# Substitutions in a minibinder against SsgA

The starting design is a 68-residue minibinder with three helices, set against the sporulation and cell division protein SsgA.

Target sequence: MHEVIAHGVPAALVALGAPEVEACLEYRVDDPYAVSMAFGAGCALGGSSVAWVFARKLLVDGVTTSAGLGDVRVRPYDPEQTVIEFWVDGACAVLLLRTEDIRAFLSATYRAVPLGSEWRRISWDEVLARLTEGQH

Starting binder: MSLTERFVEVAEKALPKLSPERRKKLLEAIEHIKELGKYLSDEEIGPEIMKAVEWVRGLYENPYSYYQ

Co-folded model of the target and the binder:
């Protein structure tokens, strides 16, 4: 049985007149380096929707300083909000989340798998699965 | 069997299942981990193996400085 941590949080989609959407942040202890974020109907349990998967470390760093140079970038926006950018084919979706919601989610993940301890959960079946995941 | 040897064994099983891009990265990761394995204990190399795996997967952007 693998533990899953999921937090529903409000997010504002900046590029489209800042409509508020519900986002789901998810962390799986059997994939301890990653987090995922899904929107709308994607807040369903079990990750049944389209989601963005990215490094937990991006959120950890991004709430205090700009982090990421690739398809997912995270940075502080103001004292209370954090920006997450998702880049696809030169286009960018920009989301604002409350930093306290991100910190609460991260704290829950730290209680399950502390930073720096992720490698100790290694399973060679999981390594093989992660290497072959999402093949194109 | 050392963690290095175990990683190489699993990685070689994965190679034929990978896209050309991931296969190229995994070949580089194998060489890197083999080199580190000459000097590092299992306890020391565990984190390095997982950094390499996550880089090949595309979760990490850089194999050397993931945590800036």
């Amino acid at each position: 049985m693998h533990e899953v941590i999921a937090h529903g949080v409000p997010a504002a989609l900046v590029a489209l007149g800042a409509p508020e959407v519900e986002a789901c942040l998810e962390y799986r202890v059997d994939d301890p380096y990653a987090v995922s974020m899904a929107f709308g109907a994607g807040c369903a349990l079990g990750g049944s929707s389209v989601a963005w998967v990215f490094a937990r470390k991006l959120l950890v760093d991004g709430v205090t300083t700009s982090a990421g140079l690739g398809d997912v970038r995270v940075r502080p926006y103001d004292p209370e909000q954090t920006v997450i950018e998702f880049w696809v084919d030169g286009a960018c979706a920009v989301l604002l989340l409350r930093t306290e919601d991100i910190r609460a989610f991260l704290s829950a993940t730290y209680r399950a798998v502390p930073l720096g301890s992720e490698w100790r959960r290694i399973s060679w079946d999981e390594v093989l699965a992660r290497l072959t995941e999402g093949q194109h | 069997m050392s963690l290095t040897e175990r990683f190489v064994e699993v990685a070689e099983k994965a190679l034929p299942k990978l896209s050309p891009e991931r296969r190229k990265k995994l070949l580089e990761a194998i060489e890197h981990i083999k080199e580190l394995g000459k000097y590092l204990s299992d306890e020391e190399i565990g984190p390095e193996i997982m950094k390499a795996v996550e880089w090949v997967r595309g979760l990490y952007e850089n194999p050397y400085s993931y945590y800036q």

The binder's first helix lies along the target's Trp124, Val127, Leu128 and Leu131. Its third helix covers the target's Tyr33, Trp119 and Ile122, and the loop beyond reaches the strand holding the target's Val53 to Ala55.

All structures and outcomes here are computed predictions, not measurements. Each candidate is made from, and compared with, the template, meaning the best design so far. Headings name binder residues.

## Valine in place of Leu18, aspartate in place of Ser19

Problem: Leu18 rests on the target's Thr132 and Gln135, and Ser19 makes a backbone hydrogen bond to that glutamine. After these substitutions, is the binder predicted to attach better?

Solution: Yes, it is predicted to attach better, and this candidate becomes the template. Both positions keep their contacts, while the binder shifts and gains packing on the target's Trp119, Trp124 and Val53. The benefit may come from this reseating, with neither substitution isolated as its cause.

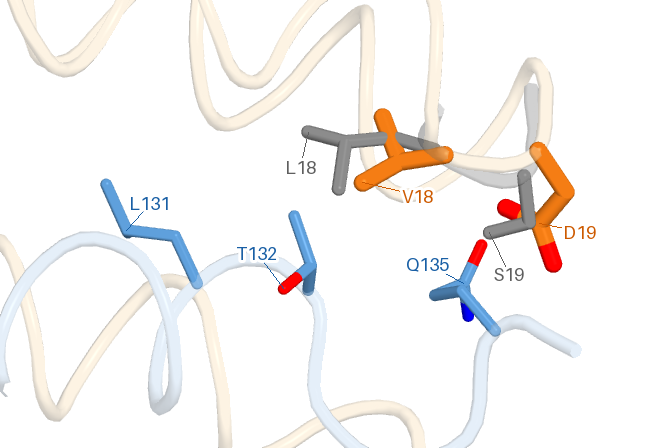
Valine and aspartate in place of Leu18 and Ser19 near the target's Leu131, Thr132 and Gln135, with old side chains gray, new ones orange and target residues blue. These views use one predicted model apiece and draw its polar contacts as dashes; the text counts only contacts that most of the models share.

## Isoleucine in place of Leu26, aspartate in place of Ser65

Problem: Leu26 meets the target's Leu131, while Ser65 only grazes the target around Phe54 and Val72. What is the predicted verdict: tighter, looser or the same binding?

Solution: Tighter, by prediction, so both substitutions join the template. Ile26 still meets the target's Leu131, and Asp65 has no lasting partner. Some packing is lost elsewhere, but the binder's Glu43 gains a salt bridge to the target's Arg120, and its Pro47 and Met50 settle on the target's Trp119, which may explain the improvement.

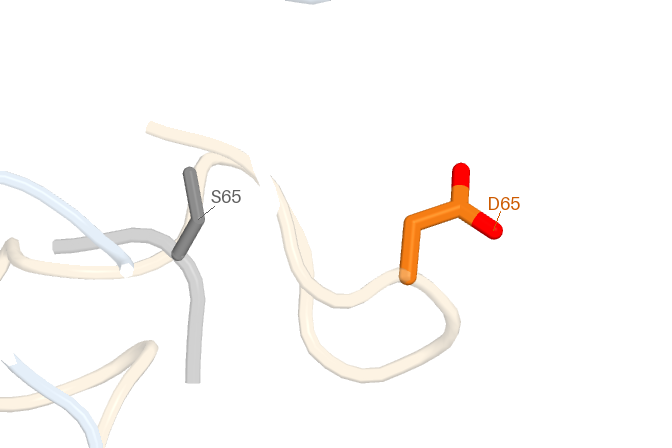
Aspartate in place of Ser65, with no target residue near enough to draw.

## Leucine in place of Phe7, methionine in place of Ala14

Problem: Phe7 lies against the target's Trp124, and Ala14 against its Leu131. Does this candidate enhance predicted binding?

Solution: No, it greatly reduces predicted binding, and the template stands. Leu7 hardly reaches the tryptophan. Met14 meets the target's Leu128 and Thr132 instead of Leu131, and the binder's Lys17, Val18 and Ile26 lose contacts. Leucine may be too small at one site, or methionine too long at the other.

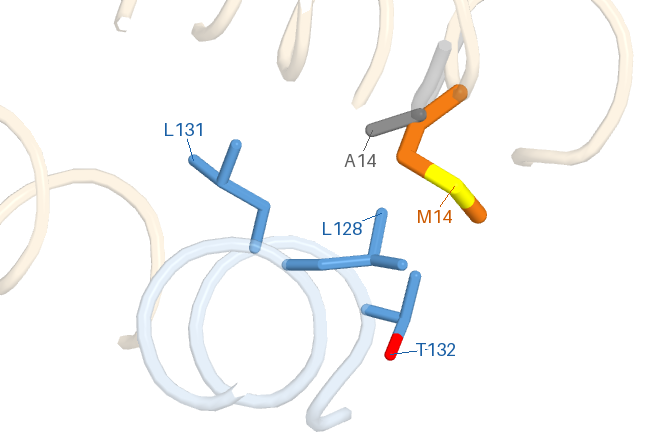
Methionine in place of Ala14, with the target's Leu128, Leu131 and Thr132.

## Threonine in place of Leu3, serine in place of Glu61

Problem: Leu3 brushes the target's Trp119 and Trp124. Glu61 lies on the target's Gly68 and Leu69 and hydrogen-bonds to the backbone of Leu69 and Gly70. These substitutions would impair predicted recognition: true?

Solution: True, predicted recognition suffers badly, and neither is kept. Thr3 does pack on the target's Trp124, but Ser61 only skims the target loop, and the binder's Tyr66 and Tyr67 lose contacts. Serine is probably too short to replace glutamate's hydrogen bonds.

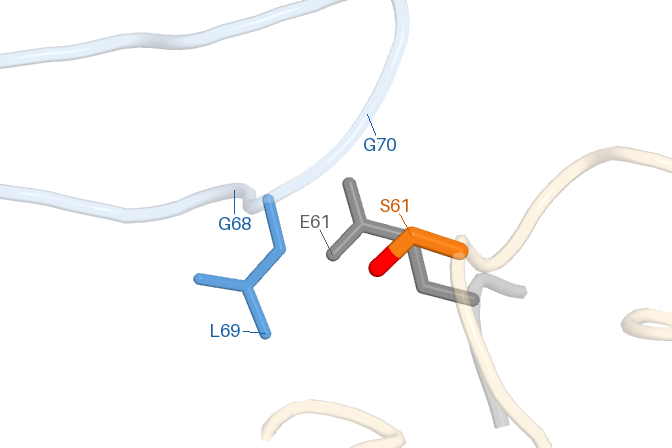
Serine in place of Glu61, with the target's Gly68, Leu69 and Gly70.

## Phenylalanine in place of Leu3, lysine in place of Asn62

Problem: Leu3 only lightly touches the target's Trp119 and Trp124, and Asn62 has no consistent partner. Is the binder expected to attach better after these substitutions?

Solution: Yes, better attachment is predicted, and this is the new template. Phe3 packs on both tryptophans, and the binder's Ile49 regains the target's Trp124, though its Tyr67 loses a hydrogen bond. Lys62 makes no lasting contact, so aromatic packing is the likelier explanation, although it is not tested alone.

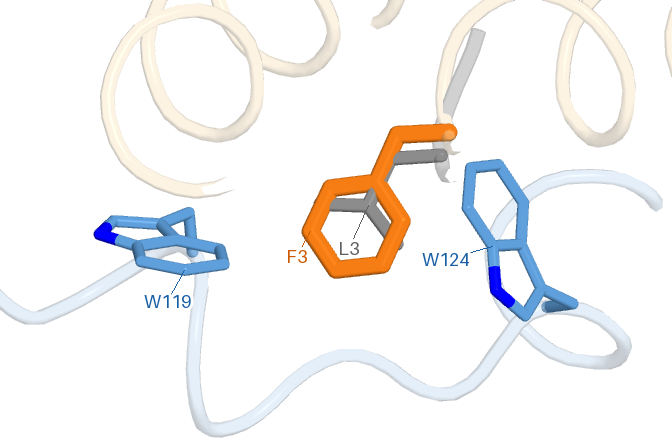
Phenylalanine in place of Leu3, with the target's Trp119 and Trp124.

## Arginine in place of Glu54, lysine in place of Leu59

Problem: Glu54 touches the target's Tyr33 and forms a salt bridge with its Arg130, despite lying near its negative Asp31. Leu59 nestles among the target's Tyr33, Ala34, Val53, Phe54 and Ala55. Is predicted binding tighter, looser or the same?

Solution: Much looser in the prediction, so the template stays. Arg54 pairs with the target's Asp31 but faces a like charge in Arg130. Lys59 leaves the hydrophobic patch, probably because its charge suits it poorly, and the binder shifts.

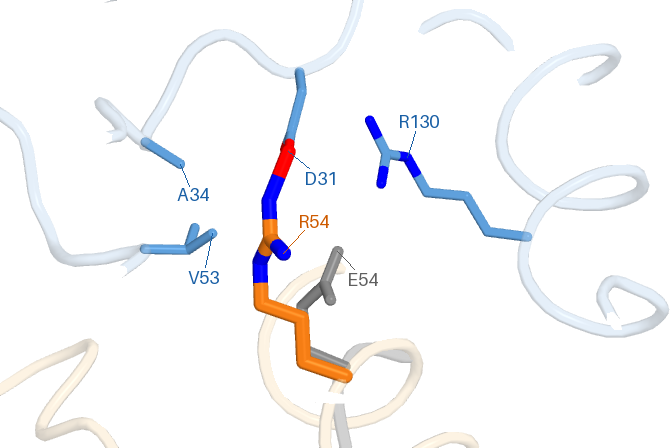
Arginine in place of Glu54, with the target's Asp31, Ala34, Val53 and Arg130.

## Alanine in place of Phe3, asparagine in place of Glu54

Problem: Phe3 spans the target's Trp119 and Trp124, while Glu54 engages its Tyr33 and Arg130. Do these substitutions enhance modelled binding?

Solution: No, modelled binding falls sharply, and both are dropped. Ala3 scarcely meets the tryptophans, Asn54 holds no steady contact, and the binder moves. Losing either the ring or the charge could be responsible.

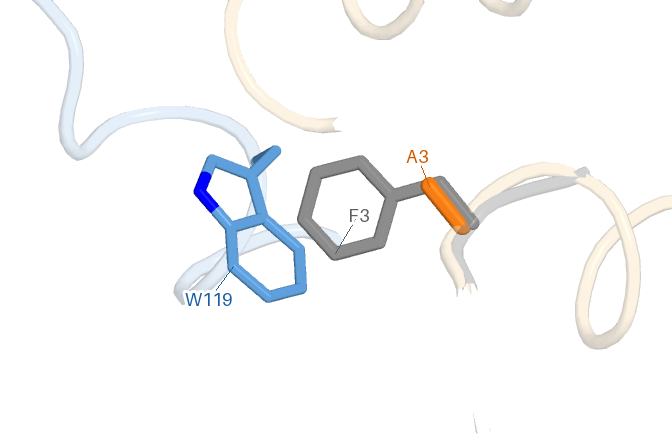
Alanine in place of Phe3, with the target's Trp119.

## Tyrosine in place of Val18, tryptophan in place of Val56

Problem: Val18 sits on the target's Thr132 and Gln135, and Val56 on its Leu131. Is it true that this pair would impair predicted recognition?

Solution: True, the predicted loss is large, and the template is unchanged. Trp56 keeps the target's Leu131, but Tyr18 loses its partners. The binder shifts, and its Asp19 gives up the hydrogen bond to the target's Gln135. The rings may be too bulky where valines fit.

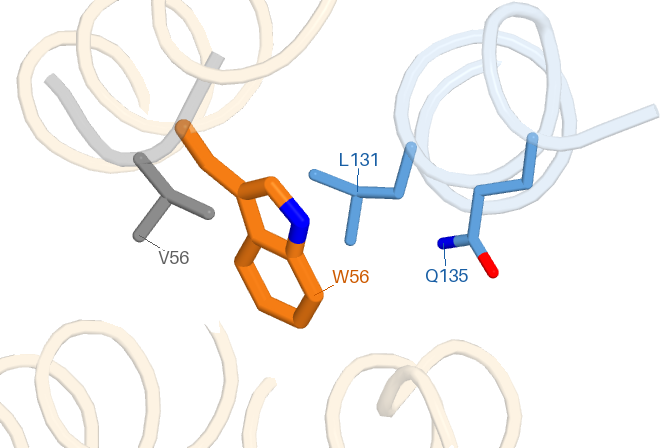
Tryptophan in place of Val56, with the target's Leu131 and Gln135.

## Leucine in place of Ala14, tryptophan in place of Lys17

Problem: Ala14 touches the target's Leu131, and Lys17 its Thr132. Does the model have this candidate attaching better?

Solution: No, it is modelled to attach far less well and is set aside. Leu14 reaches the target's Leu128, Leu131 and Thr132, and Trp17 makes a backbone hydrogen bond to its Gln135. However, the binder's Val10 comes off the target's Trp124 and Val127, suggesting that added bulk displaces the first helix.

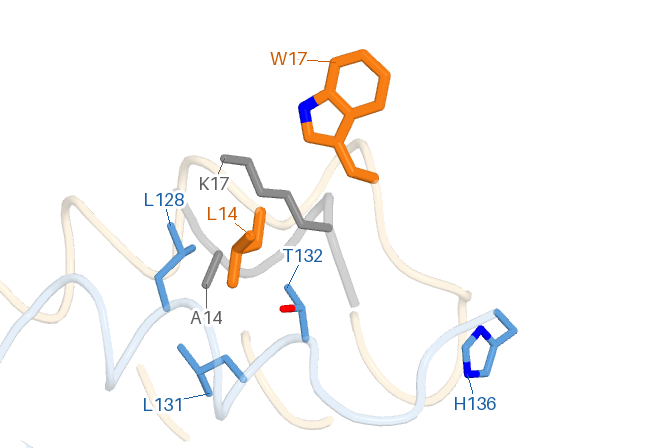
Leucine and tryptophan in place of Ala14 and Lys17, with the target's Leu128, Leu131, Thr132 and His136.

## Arginine in place of Lys17, arginine in place of Asp19

Problem: Lys17 leans on the target's Thr132, and Asp19 makes a backbone hydrogen bond to its Gln135. Is the expected binding tighter, looser or the same?

Solution: Far looser binding is expected, so neither arginine stays. Both keep the old contacts, yet the binder shifts, its Arg22 losing a hydrogen bond to the target's Glu133 backbone and its Glu43 the bridge to the target's Arg120. The local contacts do not explain why.

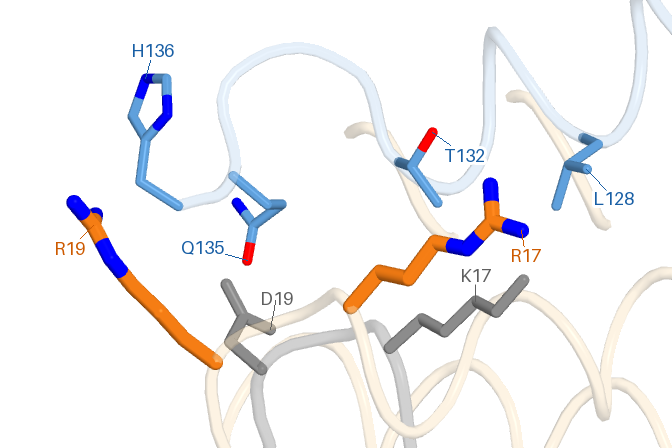
Arginines in place of Lys17 and Asp19, with the target's Leu128, Thr132, Gln135 and His136.

## Leucine in place of Lys17, leucine in place of Glu54

Problem: Lys17 contacts the target's Thr132, and Glu54 its Tyr33 and Arg130. Does this candidate enhance computed binding?

Solution: No, computed binding drops steeply, and the template holds. Leu17 keeps the target's Thr132, while Leu54 moves to its Val53 and Phe54. The binder's Pro47 and Met50 slip off the target's Trp119. The new hydrophobic packing apparently cannot make up for the lost salt bridge and altered seating.

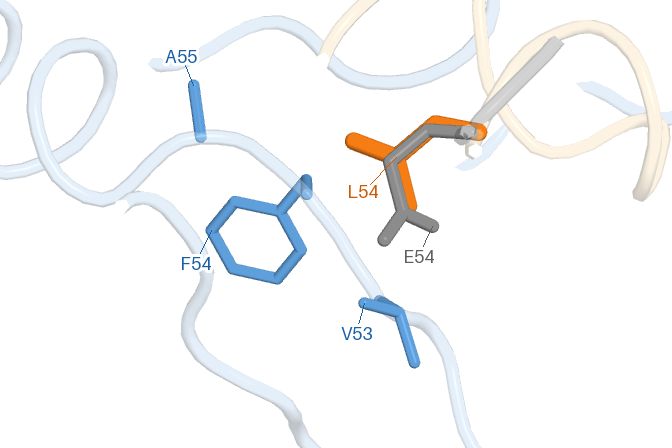
Leucine in place of Glu54, with the target's Val53, Phe54 and Ala55.

## Isoleucine in place of Lys17, tryptophan in place of Met50

Problem: Lys17 adjoins the target's Thr132, and Met50 fits among its Tyr33, Trp119 and Ile122. These substitutions would impair modelled recognition: true?

Solution: True, modelled recognition is much poorer, and both are discarded. Ile17 retains the old contact. Trp50 adds the target's Pro32, Val127 and Arg130 but abandons Trp119, while the binder's Arg57, Tyr60 and Glu61 lose packing. A rigid ring may fit this hollow less well than flexible methionine.

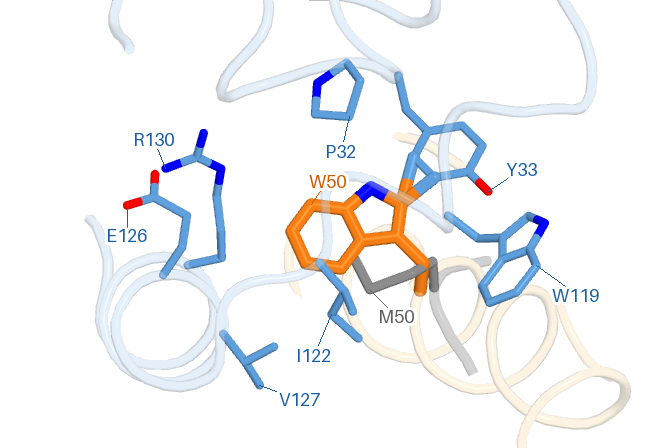
Tryptophan in place of Met50, with target residues including Tyr33, Trp119, Ile122 and Arg130.

## Glutamine in place of Glu43, aspartate in place of Glu54

Problem: Glu43 touches the target's Trp119 and pairs with its Arg120, while Glu54 meets its Tyr33 and Arg130. Is the binder predicted to attach better afterward?

Solution: No, it is predicted to attach much less well, leaving the template in place. Gln43 keeps the tryptophan contact, Asp54 remains near the target's like-charged Asp31, and the binder shifts. Both salt bridges vanish, presumably because glutamine lacks the charge and aspartate the reach.

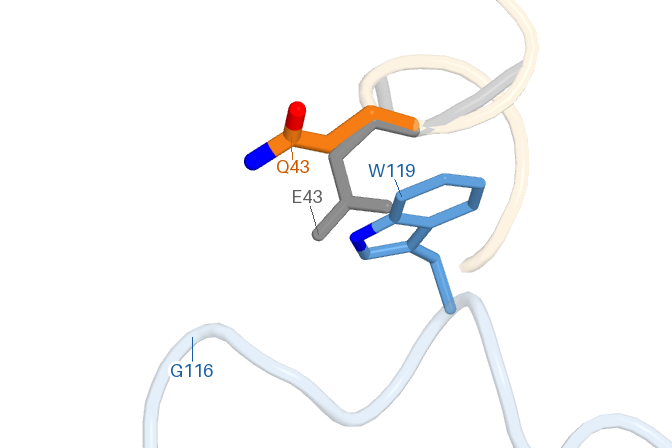
Glutamine in place of Glu43, with the target's Gly116 and Trp119.

## Glutamate in place of Met50, alanine in place of Glu61

Problem: Met50 lies against the target's Tyr33, Trp119 and Ile122, and Glu61 grips its loop from Gly68 to Gly70. Is modelled binding tighter, looser or the same?

Solution: Much looser in the model, and neither substitution is carried forward. The binder moves, and Glu50 pairs with the target's Arg130 but nears its Asp31 and leaves Trp119 and Ile122. Ala61 lets go of the loop. The new salt bridge seems poor compensation for those losses.

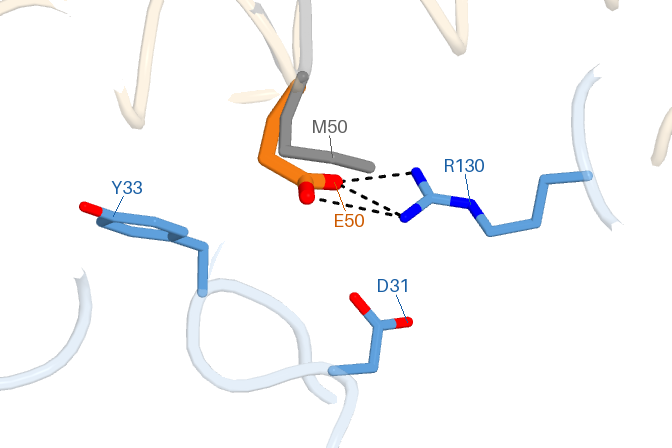
Glutamate in place of Met50, with the target's Asp31, Tyr33 and Arg130.

## Phenylalanine in place of Gly46, arginine in place of Glu61

Problem: Gly46 just grazes the target's Trp119, and Glu61 hydrogen-bonds to the backbone of its Leu69 and Gly70. Does this pair enhance predicted binding?

Solution: No, predicted binding is far weaker, so the template remains. Phe46 packs on the target's Tyr33, Trp119, Ile122 and Trp124, but Arg61 finds no stable partner, and the binder shifts, breaking its Glu43 contacts. The lost loop bonds may mask a useful phenylalanine, or the ring itself may displace the helix.

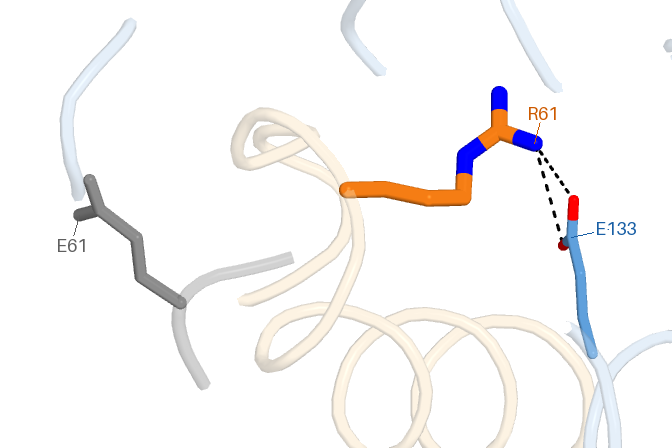
Arginine in place of Glu61, with the target's Glu133.

## Glutamine in place of Ala14, tryptophan in place of Val56

Problem: Ala14 and Val56 both rest on the target's Leu131. Is it true that these substitutions would impair computed recognition?

Solution: True, computed recognition is far worse, and neither is adopted. The binder's placement is too uncertain to read new contacts. Crowding around the target's Leu131 is plausible but remains a guess.

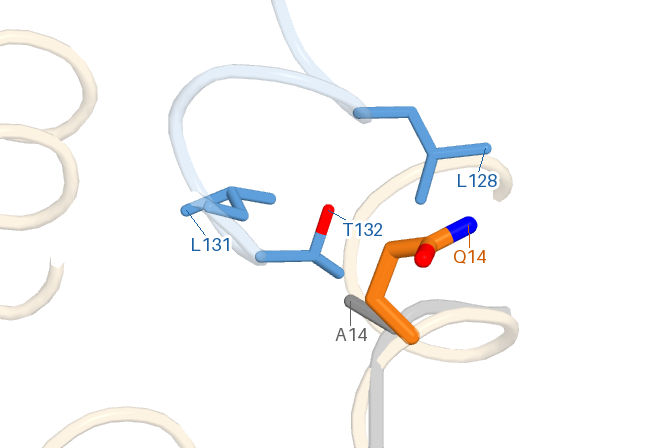
Glutamine in place of Ala14, laid onto the template's pose, with the target's Leu128, Leu131 and Thr132.

## What the predictions favor against SsgA

The best design carries Phe3, Val18, Asp19, Ile26, Lys62 and Asp65. It is predicted to bind far better than the starting design, with a confidently modelled interface.

Final binder: MSFTERFVEVAEKALPKVDPERRKKILEAIEHIKELGKYLSDEEIGPEIMKAVEWVRGLYEKPYDYYQ

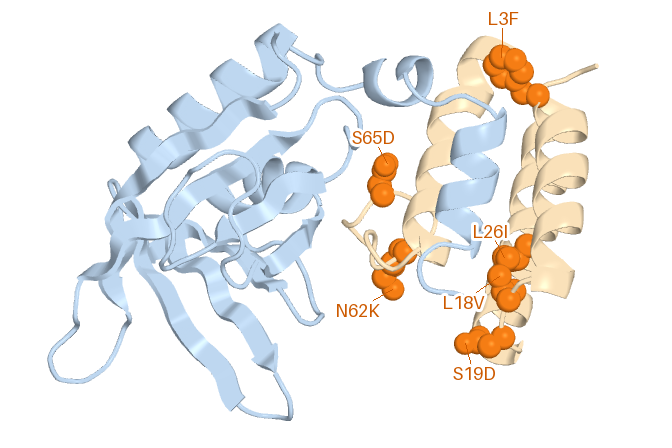
The final complex, with the target pale blue, the binder pale orange and side chains that differ from the start as orange spheres.

Because substitutions come in pairs, preferences at single positions are inferences. The predictions favor aromatic rings at binder positions 3 and 7, against the target's Trp119 and Trp124, and hydrophobic side chains at 50 and 59, methionine and leucine, on the patches around the target's Tyr33. Near the target's Leu131 and Thr132, they favor the binder's compact Ala14, Val18 and Val56, along with its Lys17 and Ile26.

Among polar contacts, they favor glutamates at binder positions 43, 54 and 61, reaching the target's Arg120, Arg130 and Leu69 to Gly70 backbone respectively. The binder's Arg22 and Arg57, never varied, add backbone hydrogen bonds and salt bridges around the target's Glu133.

The predictions argue against bulk around the target's Leu131, charge at binder positions 50 and 59, and replacing those glutamates, even where the new residue picks up contacts of its own.